How can a small helical protein meet a surface that mixes oily side chains with charged ones? On this YdhG-like domain-containing protein from Actinomycetes, aromatic rings and a methionine lie near lysines and an aspartate, and covering a charge means displacing the water around it. All structures are computed, and each effect on binding is a prediction model's judgment, not a measurement.

Target: MGTVDDYLQGLDAADRAAIARVYEIAREVVPEAEQGLGYGMPALVHRGKPLISVKRTQKHIGVYPFSPEAVSAVADAVGRVPATGLDKGTVRFQPEHPLPADVVRALVTARRSQIEG

Starting binder, our first baseline: DNFFVFPPGMTIKQQIKVLYRRLLRLKMELAILEPEAKKNPAYQERIKRIKKEIDEIDDMITKLINKV

The two are predicted to dock like this:
């Protein structure tokens, strides 16, 4: 069982579903991505580099694509989702207002392109 | 206060790794204590402190990620 699967098992049902959905979309974009670590956190890894990590905090679910450029690429779309926000390297959302699938795909595509470069 | 002191020369990526490991240890402690707090209210203050530290660590990780 991998790092992401282990992390998901420790979550309540709402958070597990919301986070698993992001990872499922990420795997659709990068089918060869493997479970591993990014900066010591559970993450999907592509070509030895961290692709995306998704983590529940007390306040929100945080999406860490390891790329401020990838976050910038989705800034307008994220701004239209209720109860969401972004920082330089992070997209924040709530399970009640999931990120649209095309936003998640754009995030992952931007980071994949950076990795493949 | 729960400020972490990192050895000199530790990279931002290494600092995140250390913080995440502490986060996991705190979450394990919380999982042990929360069921016990129903039986013994004396644990409630300790639980509040652990939750506060978890929140602080989550904020620190986010700040550090933004600097990498």
């Amino acid at each position: 069982m991998g790092t992401v699967d282990d992390y998901l098992q420790g979550l309540d049902a709402a958070d597990r579903a919301a986070i698993a959905r992001v990872y499922e979309i990420a795997r659709e974009v990068v089918p060869e991505a493997e479970q591993g670590l990014g900066y010591g956190m559970p993450a999907l890894v592509h070509r030895g580099k961290p692709l995306i990590s998704v983590k529940r905090t007390q306040k929100h679910i945080g999406v860490y694509p390891f790329s401020p450029e990838a976050v910038s690429a989705v800034a307008d779309a994220v701004g239209r989702v209720p109860a969401t926000g972004l920082d330089k390297g992070t997209v924040r959302f709530q399970p009640e207002h999931p990120l649209p699938a095309d936003v998640v795909r754009a995030l992952v595509t931007a980071r994949r392109s950076q990795i493949e470069g | 206060d729960n400020f972490f002191v990192f050895p000199p020369g530790m990279t931002i990526k290494q600092q995140i790794k250390v913080l995440y490991r502490r986060l996991l240890r705190l979450k394990m402690e919380l999982a042990i204590l929360e069921p016990e707090a129903k039986k013994n209210p004396a644990y409630q203050e300790r639980i509040k402190r652990i939750k506060k530290e978890i929140d602080e660590i989550d904020d620190m990780i986010t700040k550090l990620i933004n600097k990498v």

## Round 1

Q: What do I16F and Y20F in helix 1 do alongside D59P and T62K in helix 2?

A: Predicted affinity decreases sharply, and the binder cannot be placed reliably. In the baseline, I16 and Y20 rest against target M41, while D59 pairs with target K59. Proline removes that charge and may disrupt the helix, though no replacement is tested alone.

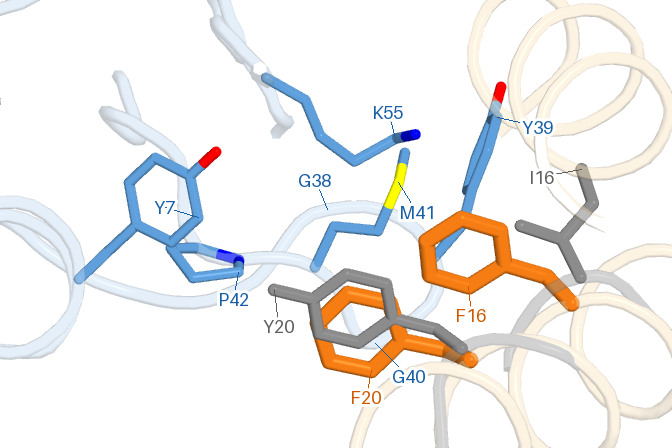
Y20F and I16F near target Y39, M41 and P42, with old side chains gray, new ones orange and target residues blue. Each close-up shows one of several predicted models, with close polar atoms joined by dashes; the description keeps to bonds found in a majority of the models.

## Round 2

Q: How does V68Y, at the binder's tail, fare?

A: Predicted affinity decreases. Valine and tyrosine both lie against target Y39, so the contacts do not explain the loss.

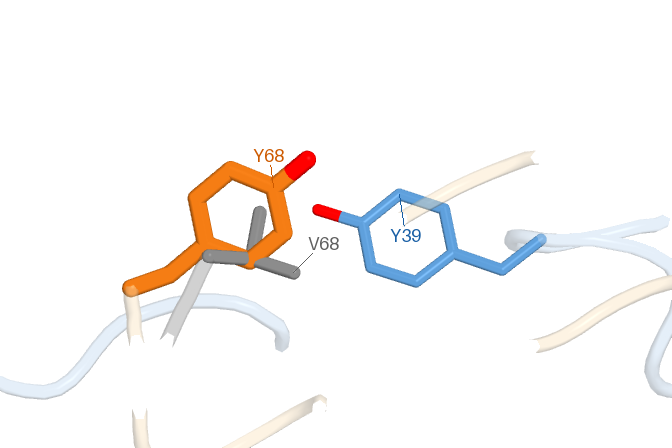
V68Y beside target Y39.

## Round 3

Q: What follows from N2G, K17A, D58W and T62D?

A: A decrease in predicted affinity. Tryptophan touches target K55, T57 and Y64 but gives up aspartate's salt bridge to K55, a plausible cost. Binder D62 hydrogen-bonds to target Y64 and pairs with target R92, though near the like-charged target D87. Binder A17 makes a backbone hydrogen bond to target Y39, and position 2 stays off the interface.

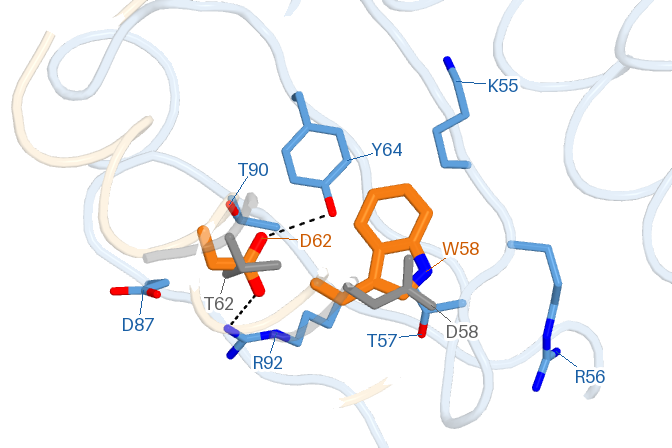
D58W and T62D among target K55, Y64, D87 and R92.

## Round 4

Q: What happens with I16V, K17E, D55P and V68P?

A: Predicted affinity decreases steeply. The smaller V16 no longer reaches target M41, P55 loses a salt bridge to target K59, and P68 leaves target Y39. Other helix 2 contacts with target Q58 and K88 also disappear, suggesting that proline disturbs this helix.

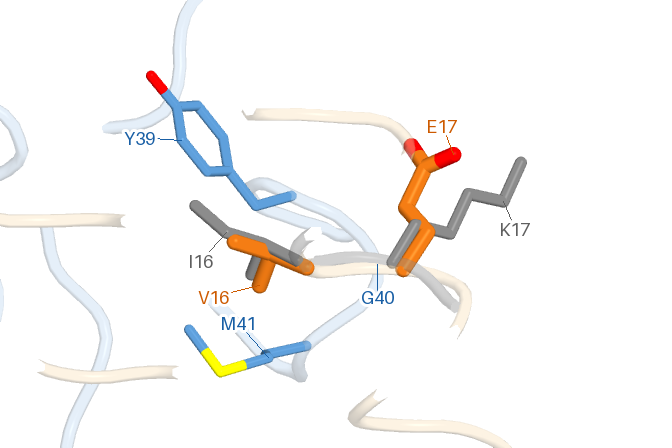
I16V and K17E by target Y39, G40 and M41.

## Round 5

Q: What does D58Q in helix 2 do alone?

A: It greatly decreases predicted affinity, leaving no dependable pose. The baseline's aspartate rests on target T57 and forms a salt bridge with target K55. Glutamine is polar but neutral and a little longer, so the missing negative charge is a likely cause.

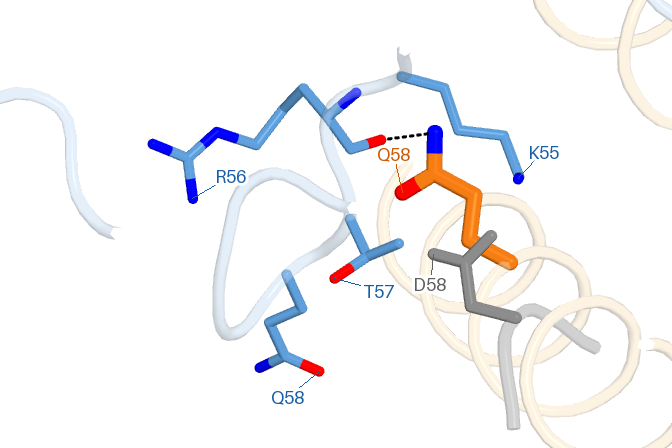
D58Q near target K55, T57 and Q58.

## Round 6

Q: How do I16S, D58R, N66F and V68L fare together?

A: Predicted affinity decreases heavily, and the binder sits differently. Its R58 pairs with target D6, while F66 lies on target T57 and Q58, having left target K88. Repulsion between arginine and target K55 may encourage the move, as may the loss of the binder's hydrophobic I16.

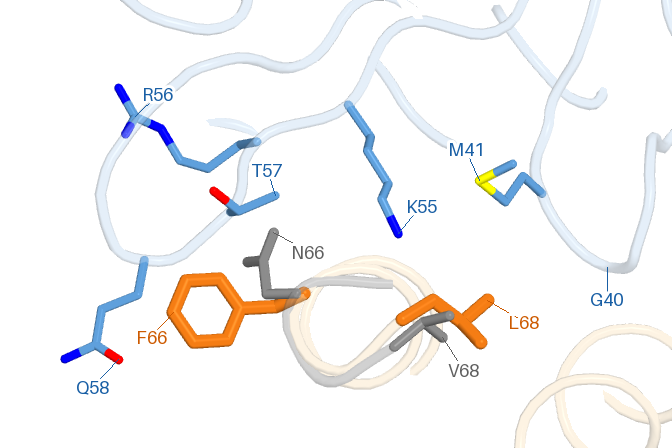
N66F and V68L with target K55, T57 and Q58.

## Round 7

Q: What comes of I16F, Y20L, T62F and N66H?

A: A large decrease in predicted affinity, with no trustworthy placement. The helix 1 replacements reshape the surface that covers target Y39, M41 and P42, while those in helix 2 bring rings near target Y64 and K88. Either pair could spoil the fit.

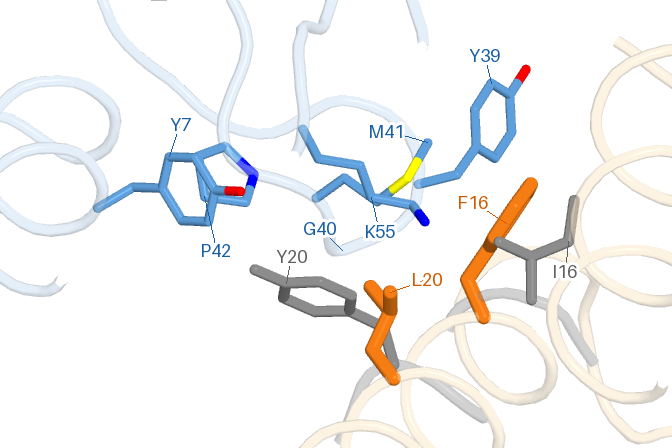
Y20L and I16F near target Y39, M41 and P42.

## Round 8

Q: What is the effect of K17S, K51L, D55E and D58T?

A: Predicted affinity decreases sharply, and the pose becomes uncertain. D55E keeps its charge, but D58T removes the acid facing target K55. That echoes round 5, although the other replacements may contribute.

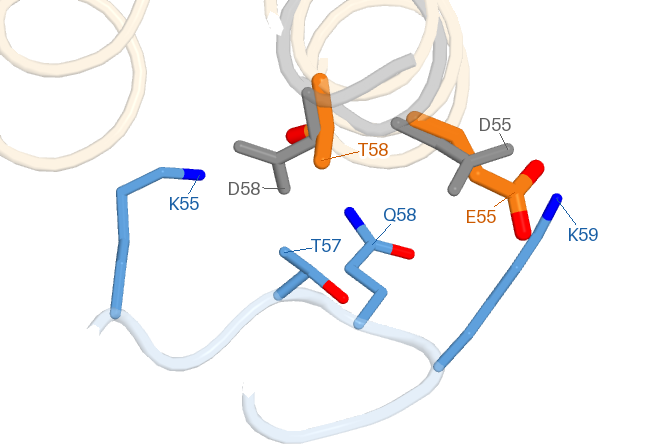
D58T and D55E by target K55, T57 and K59.

## Round 9

Q: What does T62D in helix 2 do by itself?

A: Predicted affinity increases. Threonine only grazes target Y64, D87 and T90, whereas aspartate settles against Y64 and hydrogen-bonds to it. A carboxylate is a good acceptor for a tyrosine hydroxyl, which probably explains the gain. Binder I65 also picks up target G89. The accompanying replacements in round 3 apparently mask this benefit. T62D joins the baseline.

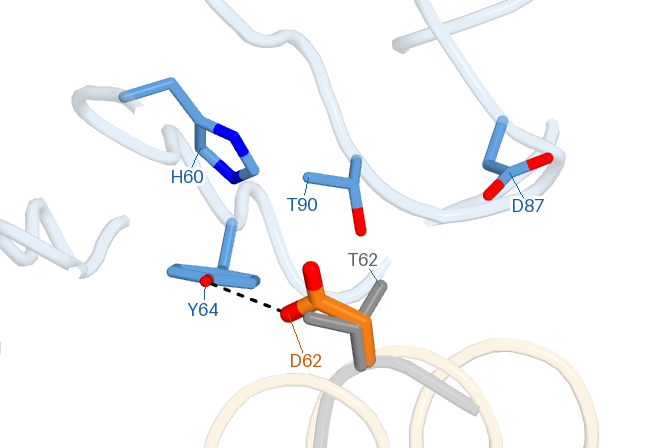
T62D among target H60, Y64, D87 and T90.

## Round 10

Q: How does K51S, earlier in helix 2, compare?

A: Predicted affinity is essentially unchanged. This position hydrogen-bonds to target Q58 through its backbone, which serine can also do. The baseline keeps K51.

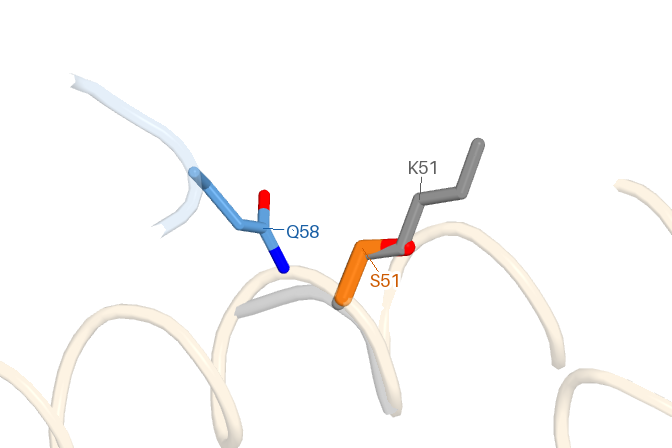
K51S beside target Q58.

## Round 11

Q: What happens with K13L, K17R, D58P and I65F?

A: Predicted affinity decreases greatly. Binder L13 and R17 touch target Y39, and F65 reaches target M41, Y64 and F66. However, P58 cannot pair with target K55, binder Y20 loses that lysine too, and binder D59 trades its salt bridge to target K59 for hydrogen bonds to target Q58. Lost charge and a strained helix may outweigh any improved packing.

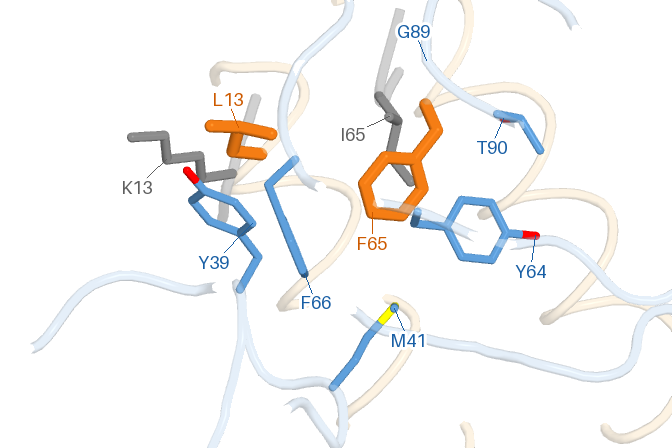
I65F and K13L near target Y39, M41, Y64 and F66.

## Round 12

Q: What do K51L, D58Q, D59Q and N66Y, all in helix 2, produce?

A: A steep decrease in predicted affinity, without a reliable pose. The glutamines remove the charges that pair with target K55 and K59. Given round 5, D58Q may be enough to explain this.

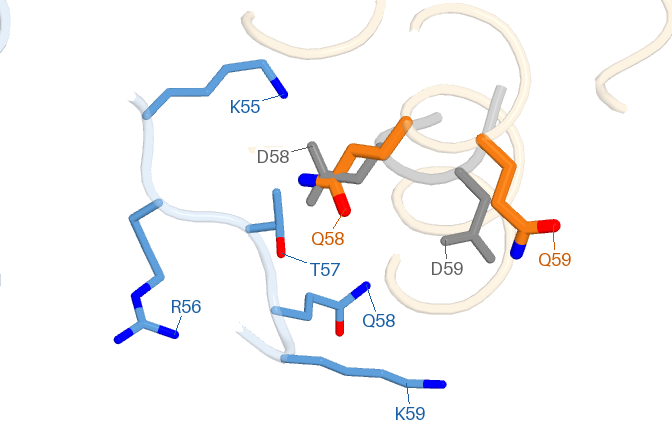
D58Q and D59Q by target K55, Q58 and K59.

## Round 13

Q: How does the binder respond to K13Y, Y20F, D58Y and N66D?

A: Its predicted affinity decreases sharply, and no convincing placement emerges. Target K55 again loses its acidic partner, while Y20F removes a hydroxyl from another neighbor of that lysine. The individual effects cannot be separated.

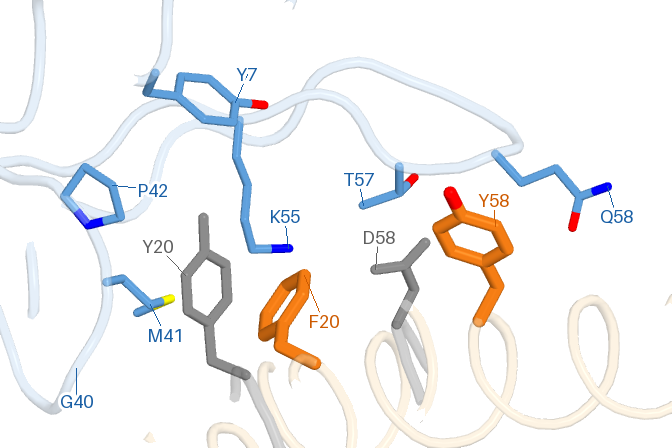
Y20F and D58Y near target M41, P42, K55 and T57.

## Round 14

Q: What results from L23E in helix 1 with D58E, I65F and N66D in helix 2?

A: Predicted affinity increases. Where L23 has no lasting contact, E23 forms a salt bridge with target K55. The longer E58 keeps its own bridge to that lysine and adds a hydrogen bond to the backbone of target Q58.

Binder F65 spreads across target Y39, M41, Y64 and F66, a largely aromatic patch that should suit its ring, whereas isoleucine meets only target Y64 and G89. Binder D66 hydrogen-bonds to the backbone of target K88 and G89, although it and D62 lie near the negative target D87. The gain belongs to the combination, and all four replacements enter the baseline.

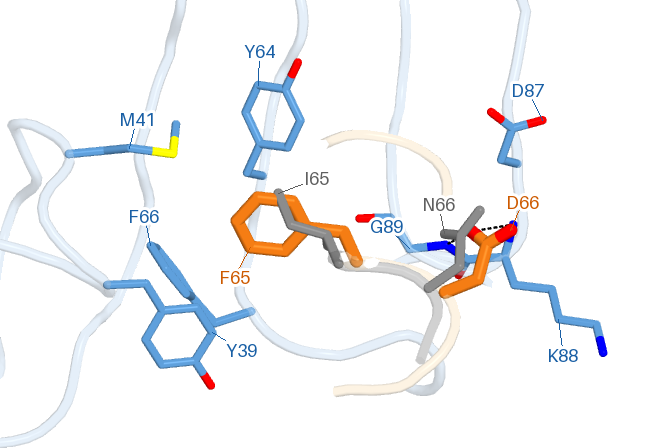
I65F and N66D among target Y39, M41, Y64, F66 and K88.

## Round 15

Q: What does K17A in helix 1 do alone?

A: Predicted affinity holds about level. Lysine's packing against target Y39 gives way to a hydrogen bond between the two backbones, so the long side chain seems dispensable. The baseline retains K17.

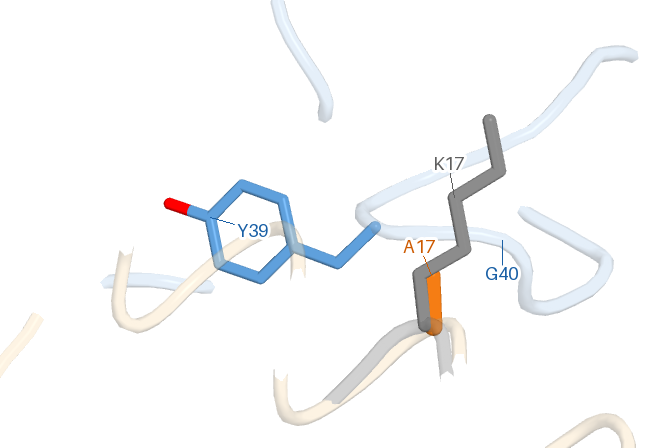
K17A beside target Y39 and G40.

## Round 16

Q: What does the charge reversal K13E in helix 1 do?

A: It leaves predicted affinity about the same. Both residues lean on target Y39, suggesting that charge matters little here. The baseline keeps K13.

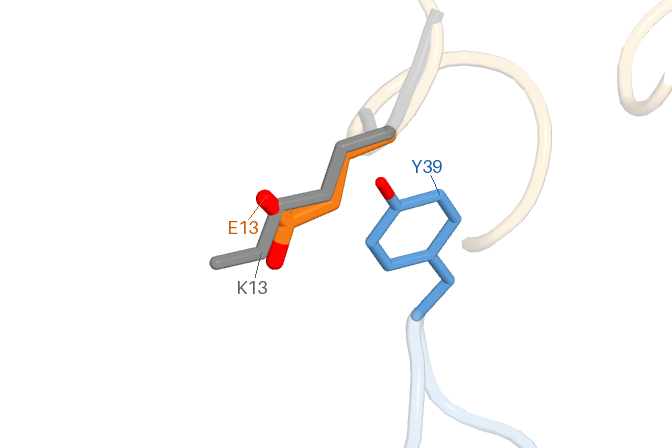
K13E beside target Y39.

## What this target wants

The best design comes from round 14. It carries L23E, D58E, T62D, I65F and N66D, with a confidently modelled interface and predicted affinity far above the start.

Final binder: DNFFVFPPGMTIKQQIKVLYRRELRLKMELAILEPEAKKNPAYQERIKRIKKEIDEIEDMIDKLFDKV

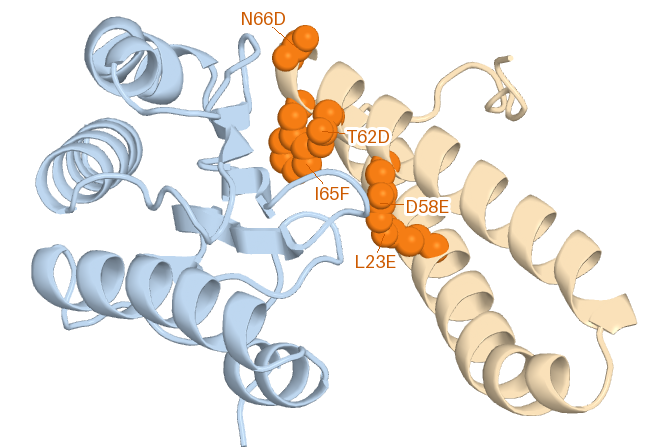
The final complex, with the target pale blue, the binder pale orange and side chains changed from the start as orange spheres.

The predictions favor an acid at binder position 58, facing target K55. Aspartate and glutamate both form the salt bridge, and every design with another residue there loses predicted affinity. They also favor aspartate at 62 to hydrogen-bond with target Y64, the only gain traced to a single replacement. Glutamate at 23 beside target K55, phenylalanine at 65 on the aromatic patch and aspartate at 66 against the target's loop backbone are favored as a group with E58.

Binder I16 and Y20 cover the target loop from Y39 to P42. Keeping them is prudent, though neither is changed alone. At the tail, valine is preferred to tyrosine, while binder positions 13, 17 and 51 tolerate the single replacements tried.

The predictions argue most clearly against removing the negative charge at binder position 58. Proline in helix 2 also looks best avoided, although it always appears alongside other replacements.